# Recognition of a DUF1508 protein by an antibody Fv

The target is a DUF1508 domain-containing protein from Paraburkholderia.

Target sequence: MNAQGKGDVRAFVQTAEQTGGWVWVITLVDFDAREVRRSLVSEESYTTQRAAKDAGDARLQALTHDQ

The site combines strand residues, including Leu28 and Val36 to Val41, a loop bearing Glu43, and a helix that includes Arg59 to Asp66. The binder is an antibody Fv.

Starting design: VH: EVKLLESGGGLVQPGGSLKLSCAASGFTFSNVQMNWVRQAPGKGLEWIGEIDPGGNITNYTPSLKDKFIISRDNAKNTLYLQMIKVRSEDTALYYCVRLAEGRQPKISWGQGTLVTVSA VL: QAVVTQESALTTSPGETVTLTCRSSTGGITEARYANWVQEKPDHLFTGLIGGTNYRAPGVPARFSGSLIGDKAALTITGAQTEDEAIYFCALETLYGWVFGGGTKLTVL

In silico complex, binder last:
Amino acid sequence: MNAQGKGDVRAFVQTAEQTGGWVWVITLVDFDAREVRRSLVSEESYTTQRAAKDAGDARLQALTHDQ
Amino acid sequence: EVKLLESGGGLVQPGGSLKLSCAASGFTFSNVQMNWVRQAPGKGLEWIGEIDPGGNITNYTPSLKDKFIISRDNAKNTLYLQMIKVRSEDTALYYCVRLAEGRQPKISWGQGTLVTVSA
Amino acid sequence: QAVVTQESALTTSPGETVTLTCRSSTGGITEARYANWVQEKPDHLFTGLIGGTNYRAPGVPARFSGSLIGDKAALTITGAQTEDEAIYFCALETLYGWVFGGGTKLTVL
């Protein structure tokens, strides 16, 4: 196994409509192991799907930001 | 009032196994992602891993993946940590933890349960 | 992987304002990358203080506040008290999970 979960691991941002609005969902998928490694759902709700998607994209970018 | 109570710690020999429990109350346990954290004597905090609300997805600190199995029983509001082939460096206080992922301050820590690994 | 760095120790006096910082080796901390702060008192008593970078947990005194200062998360104690002598840890969420800082030992003299 790659250290720190490296390999063919990809993250995806999706949206889902729930009572109270839209949420983002971030899924981390290990394509070599063919499994979901992690799934995150926003605690905030958004009035539009676009707002949820933009927030999820920003969240993913923040979580993956390296220097 | 949110409460998290760990149990099942104790003395275990190297190479042995042990299963820790955490009883949860004061919130809808089945809706909450849960975590295990440990603190070895004189050391800082180490995140062991997490489990999703449904109990289907577990995720661990990579160096600890083969040492622990996290599970949950939502019908019993209980979180579990199975320890496998323990070594002396696994001596620590083990904490059941809710960490805040959003803009709400939903952080809860249990009191910890002590695991001592000695020959 | 990410290393979360905190001051190892700070000393303050009752009534003073002190700020503890939390820095990630992999980049700046923003609101989208939520920081948690937790207090450890003897004997190994952990109390969650701040979630979501600046949201105080219920029952936490108002003198504790969280913020972003530049590219760091910060915990500020405005008007420190002797009972605030403790070890303070920050935790940052990464793509792969959570990372704790090494903790700051705050001495109040």
């Amino acid at each position: 196994m790659n250290a720190q979960g490296k390999g063919d691991v990809r993250a995806f941002v999706q949206t889902a409509e729930q009572t109270g609005g839209w949420v983002w969902v971030i899924t981390l998928v290990d394509f070599d192991a063919r499994e979901v490694r992690r799934s995150l759902v926003s605690e905030e709700s958004y009035t539009t799907q676009r707002a949820a998607k933009d927030a999820g994209d920003a969240r993913l970018q923040a979580l993956t930001h390296d220097q | 009032e949110v409460k998290l109570l760990e149990s099942g710690g104790g003395l275990v020999q190297p190479g042995g196994s042990l299963k820790l429990s955490c009883a949860a109350s004061g919130f809808t346990f089945s809706n909450v992602q849960m975590n295990w954290v440990r603190q070895a004597p004189g050391k800082g905090l180490e995140w062991i891993g997490e489990i999703d609300p449904g109990g289907n997805i577990t995720n661990y600190t990579p160096s600890l993946k083969d040492k622990f199995i996290i599970s949950r029983d939502n019908a019993k509001n209980t979180l579990y940590l199975q320890m496998i082939k323990v070594r002396s460096e696994d001596t620590a206080l083990y904490y059941c933890v809710r960490l805040a992922e959003g803009r709400q301050p939903k952080i809860s820590w249990g009191q910890g349960t002590l695991v001592t690994v000695s020959a | 992987q990410a290393v979360v760095t905190q001051e190892s120790a700070l000393t303050t006096s009752p009534g003073e304002t002190v700020t503890l910082t939390c820095r990630s080796s992999t980049g700046g901390i923003t609101e989208a990358r939520y920081a948690n702060w937790v207090q450890e008192k003897p004997d190994h008593l952990f109390t969650g203080l701040i979630g979501g970078t600046n949201y105080r947990a219920p029952g936490v005194p108002a003198r504790f506040s969280g913020s972003l200062i530049g590219d760091k998360a910060a915990l500020t104690i405005t008007g420190a008290q002797t009972e605030d002598e403790a070890i303070y840890f920050c935790a940052l969420e990464t793509l792969y999970g959570w990372v704790f800082g090494g903790g700051t030992k705050l001495t109040v003299l």

Numbering is sequential along each chain. Binder residues are labelled heavy or light, and unlabelled residues belong to the target. All structures and effects are computed, not measured by experiment. Each mutant is built on the running best and compared with it.

## 1. Heavy Ile57Val and Asn59Ser

In the calculations, heavy Ile57Val with heavy Asn59Ser, both in CDR-H2, appears neutral. Valine keeps the isoleucine's packing on Val36 and Arg38 and adds Ser39. Serine replaces a marginal contact with a hydrogen bond to the Arg37 backbone, and light Tyr96 gains Val9. These additions bring no net advantage, and neither substitution is kept.

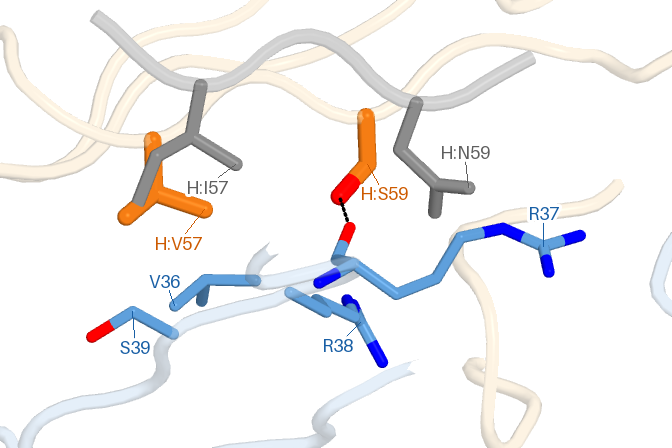
Heavy Ile57Val and Asn59Ser beside target Val36 to Ser39, with old side chains gray, new ones orange and target residues blue. In every panel, a dashed line is a polar contact in that particular model; the description keeps to bonds found in a majority of the models.

## 2. Heavy Glu50Asp

The predicted effect of heavy Glu50Asp, in CDR-H2, is neutral. The shorter aspartate stops packing on Arg38 but preserves the salt bridge, while light Leu95 gains Ala11. Charge may matter more than length here. The glutamate stays.

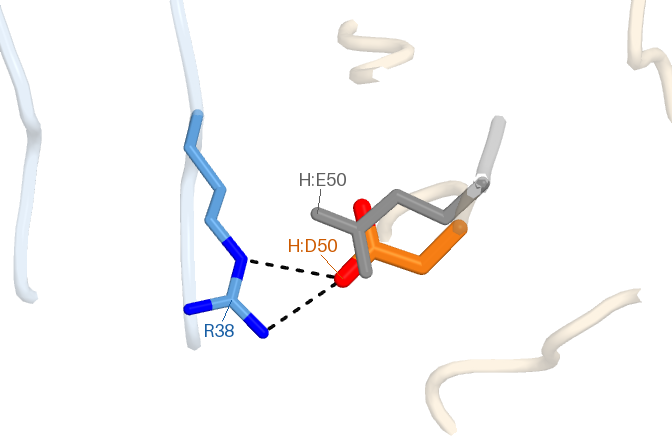
Heavy Glu50Asp beside target Arg38.

## 3. Light Glu93Leu and Thr94Asp

Light Glu93Leu with light Thr94Asp, in CDR-L3, has a large computed consequence for complex formation: a loss. Light Glu93 forms salt bridges with both Arg38 and Arg59, and the backbone of light Thr94 hydrogen-bonds to Arg38. Leucine cannot pair with either charge, a plausible cause, though the substitutions are not separated. No reliable pose emerges, and both are dropped.

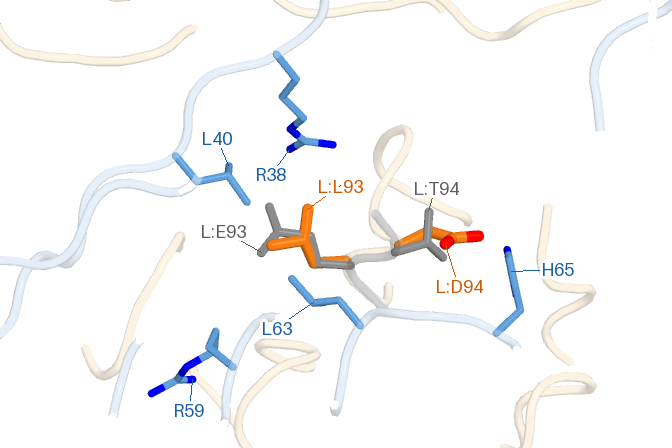
Light Glu93Leu and Thr94Asp near target Arg38, Arg59 and Leu63.

## 4. Heavy Ile57Tyr and Gln104Lys, light Thr94Trp

The binding prediction for heavy Ile57Tyr, heavy Gln104Lys and light Thr94Trp is a loss. Two large rings replace smaller residues that contact Arg38, and lysine replaces a CDR-H3 glutamine that grazes Glu43. Crowding is possible, but the uncertain pose prevents a diagnosis. None is retained.

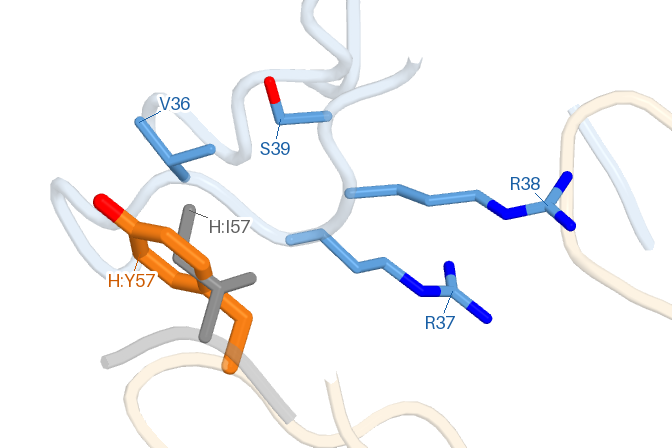
Heavy Ile57Tyr beside target Val36 to Ser39.

## 5. Light Tyr34Gly

Calculations indicate that light Tyr34Gly, in CDR-L1, favors complex formation. The tyrosine packs on Arg59, whereas glycine makes no lasting contact. Elsewhere, heavy Arg98 gains a salt bridge with Glu43 and heavy Ile57 reaches Ser39, although light Leu95 loses Leu63. Removing the ring may let the Fv settle differently. This mutant becomes the running best.

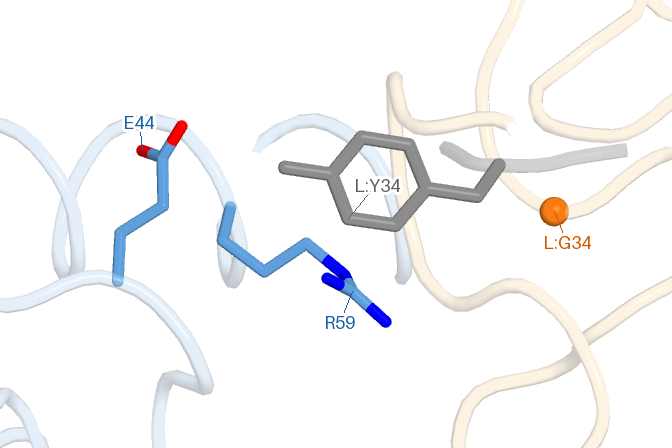
Light Tyr34Gly near target Glu44 and Arg59.

## 6. Heavy Lys106His, light Leu95Asp and Tyr96Gln

Introducing heavy Lys106His, light Leu95Asp and light Tyr96Gln is expected to lower binding sharply. Heavy Lys106 only brushes Glu43, but both CDR-L3 residues pack on Leu28, with the leucine also against Thr64 and Gln67 and the tyrosine against Arg37. Polar replacements probably suit this nonpolar contact poorly. The mutant has no dependable pose and is discarded.

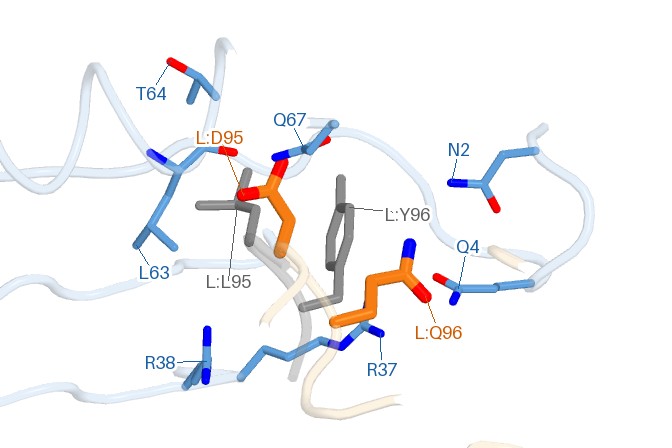
Light Leu95Asp and Tyr96Gln, laid onto the earlier design's pose, near target Arg37, Arg38, Leu63, Thr64 and Gln67.

## 7. Heavy Ala100Ser

Heavy Ala100Ser, in CDR-H3, appears neutral in the model. Alanine makes no steady contact, while serine hydrogen-bonds to Glu43, and the neighboring backbone gains bonds to Glu43 and Glu44. A like-charge approach between heavy Glu101 and Glu43 disappears, but so do the heavy Arg98 salt bridge and the heavy Ile57 contact with Ser39. The changes seem to cancel, and alanine stays.

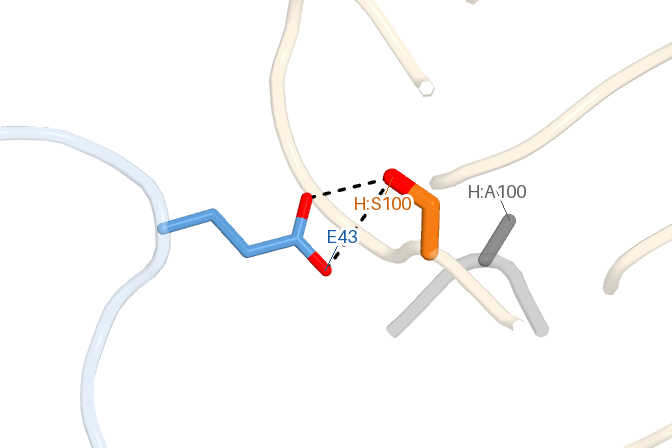
Heavy Ala100Ser beside target Glu43.

## 8. Heavy Glu50Asn and Asn59Leu

The predicted effect of heavy Glu50Asn with heavy Asn59Leu is a large reduction. Both original residues pack on Arg38, and the glutamate also pairs with its charge. Since aspartate is tolerated at heavy position 50, losing the acid is a reasonable suspect, though leucine may contribute. The pose is unresolved, and neither is kept.

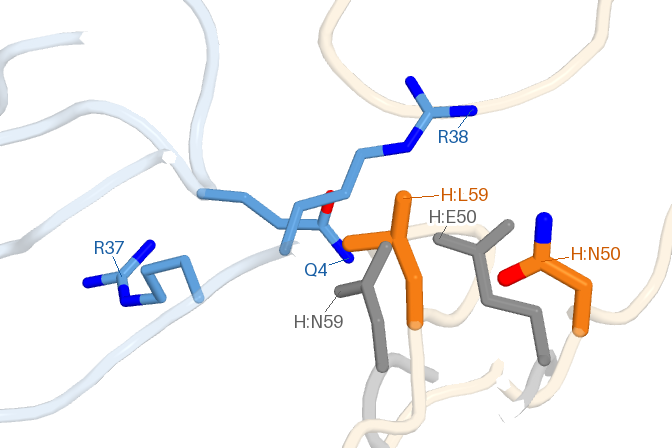
Heavy Glu50Asn and Asn59Leu near target Gln4, Arg37 and Arg38.

## 9. Heavy Asn59Gln, light Tyr96Ser

For heavy Asn59Gln with light Tyr96Ser, the computed consequence is a large loss. Glutamine lengthens a side chain resting on Arg38, and serine removes the ring lying against Leu28 and Arg37. Either could explain the lack of a credible pose. Both are dropped.

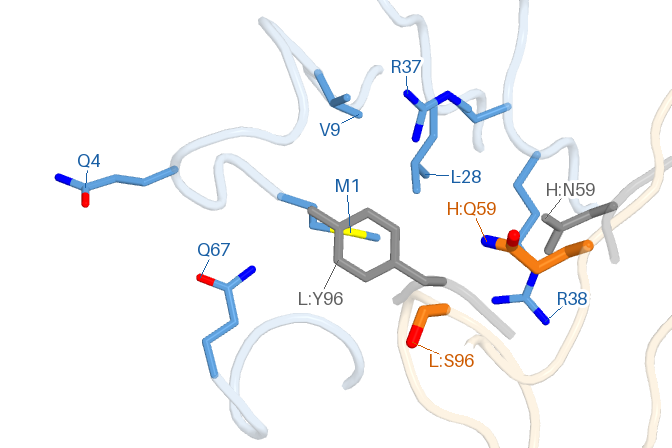
Heavy Asn59Gln and light Tyr96Ser near target Leu28, Arg37 and Arg38.

## 10. Heavy Gly102Leu, light Glu93Leu and Gly97Ile

The prediction for heavy Gly102Leu, light Glu93Leu and light Gly97Ile is a severe loss of binding. The heavy and light glycines skim Arg59 and Arg38, respectively, so their replacements add bulk near both arginines just as the bridging acid is removed. No convincing pose is found, and the mutant is set aside.

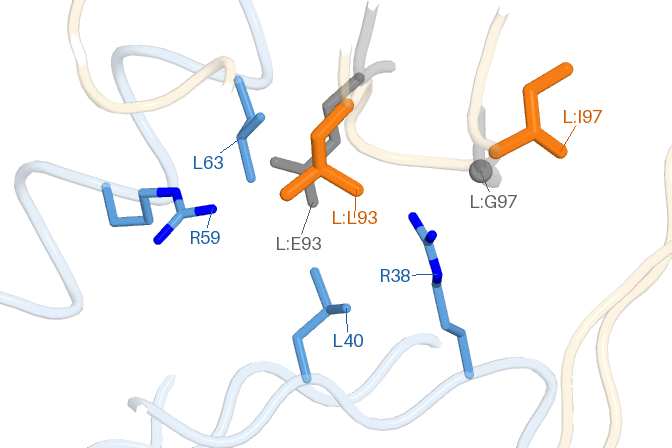
Light Glu93Leu and Gly97Ile near target Arg38, Leu40, Arg59 and Leu63.

## 11. Light Glu93Lys

Calculations indicate that light Glu93Lys strongly disfavors complex formation. This single substitution isolates the position. Lysine cannot make the glutamate's salt bridges and would probably repel Arg38 and Arg59. The complex has no reliable pose, and glutamate stays.

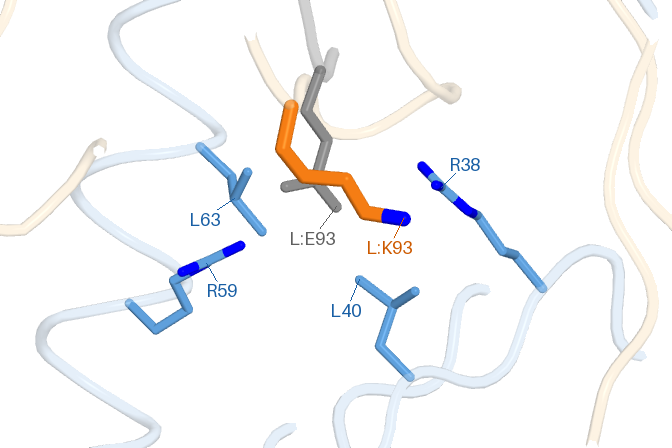
Light Glu93Lys near target Arg38, Leu40, Arg59 and Leu63.

## 12. Heavy Arg103Pro, light Arg33Asn

Introducing heavy Arg103Pro and light Arg33Asn is expected to raise binding. Neither arginine nor proline holds a steady contact at heavy position 103. In CDR-L1, an arginine that grazes Arg59, Ala62 and Asp66 gives way to an asparagine packed on Ala62. A closer fit to the helix or a stiffer CDR-H3 could be responsible. Both enter the running best.

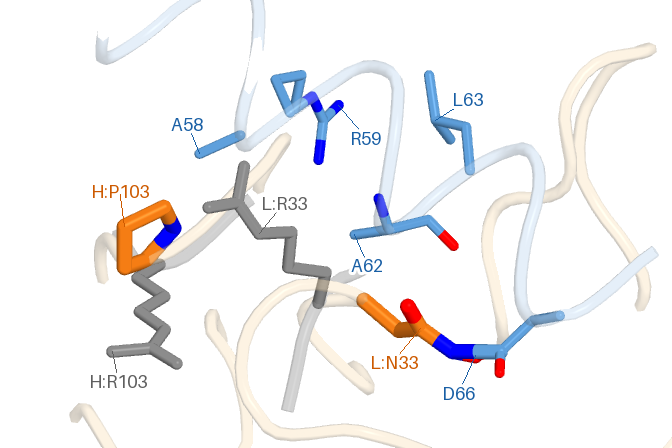
Light Arg33Asn and heavy Arg103Pro, with target Arg59, Ala62, Leu63 and Asp66.

## 13. Heavy Ile57Val and Glu101Thr, light Thr26Tyr

Heavy Ile57Val, heavy Glu101Thr and light Thr26Tyr together appear to boost modelled binding. Valine preserves the packing on Val36, Arg38 and Ser39. In CDR-H3, threonine hydrogen-bonds to Arg59, which the glutamate hardly reaches. In CDR-L1, tyrosine keeps a contact with Gln67 but loses a hydrogen bond to the Asp66 backbone. The new bond may help, but no substitution is tested alone. All three are carried forward.

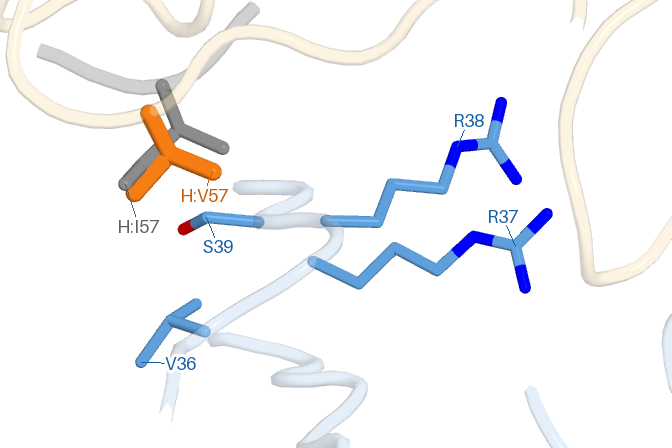
Heavy Ile57Val beside target Val36 to Ser39.

## 14. Heavy Gln33Arg, light Asn33His and Glu93Arg

The predicted effect of heavy Gln33Arg, light Asn33His and light Glu93Arg is a steep reduction. The CDR-H1 glutamine only skims Ser39 and Leu40, while the asparagine contacts Ala62 and Asp66. Charge reversal at light position 93 is the likeliest cause, given the lysine mutant. The pose is uncertain, and none is kept.

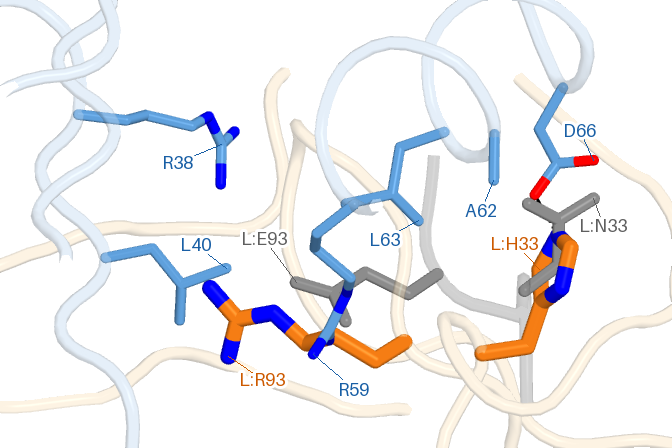
Light Glu93Arg and Asn33His near target Arg38, Arg59, Ala62 and Asp66.

## 15. Heavy Gly102Glu

The computed consequence of heavy Gly102Glu, in CDR-H3, is a loss. Glutamate packs on Arg59, which glycine scarcely meets, but forms no salt bridge, and heavy Gln104 gains packing on Glu43. These contacts do not explain the decline; the loop may need glycine's flexibility. Glycine stays.

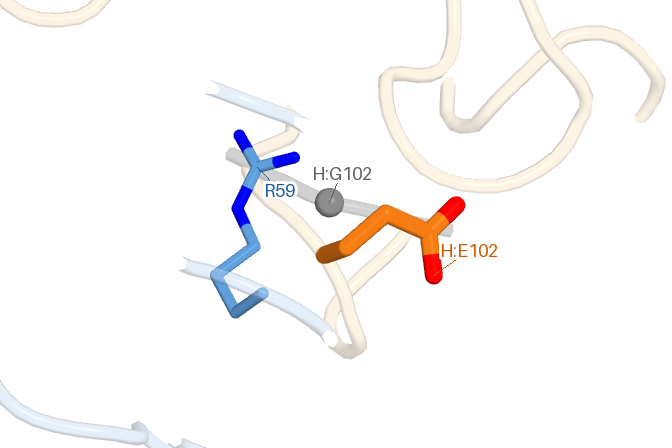
Heavy Gly102Glu beside target Arg59.

## 16. Heavy Gln104Lys, light Asn33His

The binding prediction for heavy Gln104Lys with light Asn33His is a loss. Lysine trades a glancing contact with Glu43 for one with Glu44, without forming an ion pair. Histidine keeps the hydrogen bond to Asp66 but packs there instead of on Ala62, perhaps fitting the helix less well. Neither is retained.

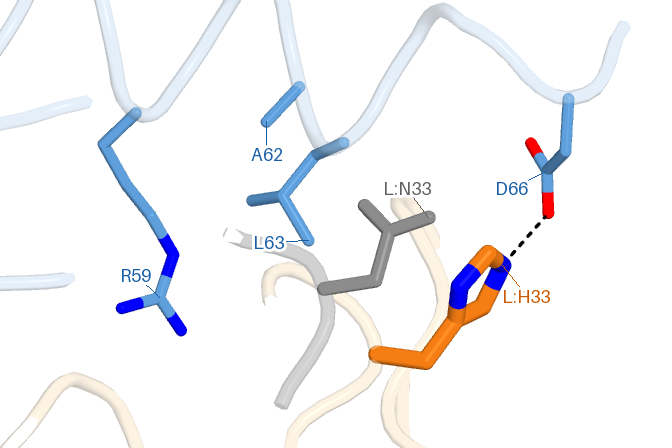
Light Asn33His near target Arg59, Ala62, Leu63 and Asp66.

## 17. Heavy Val32Tyr

Calculations indicate that heavy Val32Tyr, in CDR-H1, disfavors complex formation. The ring packs on Glu43, which valine only brushes, but heavy Arg98 loses its salt bridge to that residue and heavy Asp52 loses Ser39. The bulk seems to displace more useful contacts, and valine stays.

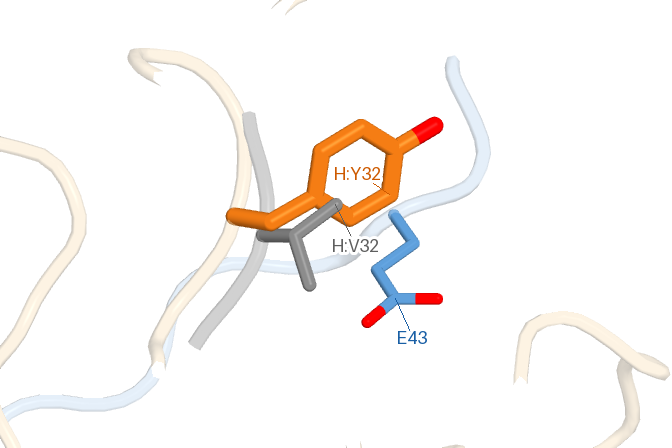
Heavy Val32Tyr beside target Glu43.

## What the target asks of a binder

The best design overall is mutant 13, carrying heavy Ile57Val, Glu101Thr and Arg103Pro with light Thr26Tyr, Arg33Asn and Tyr34Gly. It is predicted to bind far better than the starting design, with moderate confidence in the modelled interface.

Final design: VH: EVKLLESGGGLVQPGGSLKLSCAASGFTFSNVQMNWVRQAPGKGLEWIGEIDPGGNVTNYTPSLKDKFIISRDNAKNTLYLQMIKVRSEDTALYYCVRLATGPQPKISWGQGTLVTVSA VL: QAVVTQESALTTSPGETVTLTCRSSYGGITEANGANWVQEKPDHLFTGLIGGTNYRAPGVPARFSGSLIGDKAALTITGAQTEDEAIYFCALETLYGWVFGGGTKLTVL

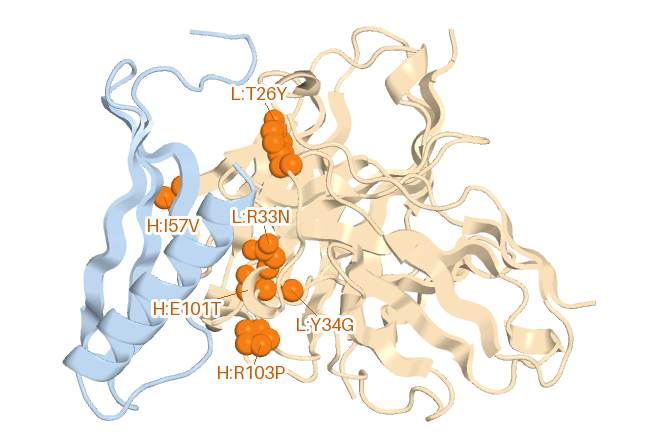
The final complex, with the target pale blue, the binder pale orange and side chains that differ from the start as orange spheres.

The predictions favor acids facing the target's arginines: glutamate at light 93, bridging Arg38 and Arg59, and glutamate or aspartate at heavy 50, facing Arg38. Around these, they favor leucine and tyrosine at light 95 and 96 against Leu28, and valine or isoleucine at heavy 57 along the strand, although this support comes from combined substitutions. The backbone of light 94 and 95 also holds Arg38.

Near the helix, the favored design has small residues: glycine at light 34 and heavy 102, asparagine at light 33 and threonine at heavy 101. Heavy Arg98 pairs with Glu43, though hydrogen bonds to that loop appear able to compensate for the pair's loss.

The predictions argue most clearly against positive charge at light 93. They also discourage removing the acid at heavy 50, placing small polar residues against Leu28, and crowding Glu43 with a ring at heavy 32. An added contact seems to help only when the surrounding interactions can accommodate it.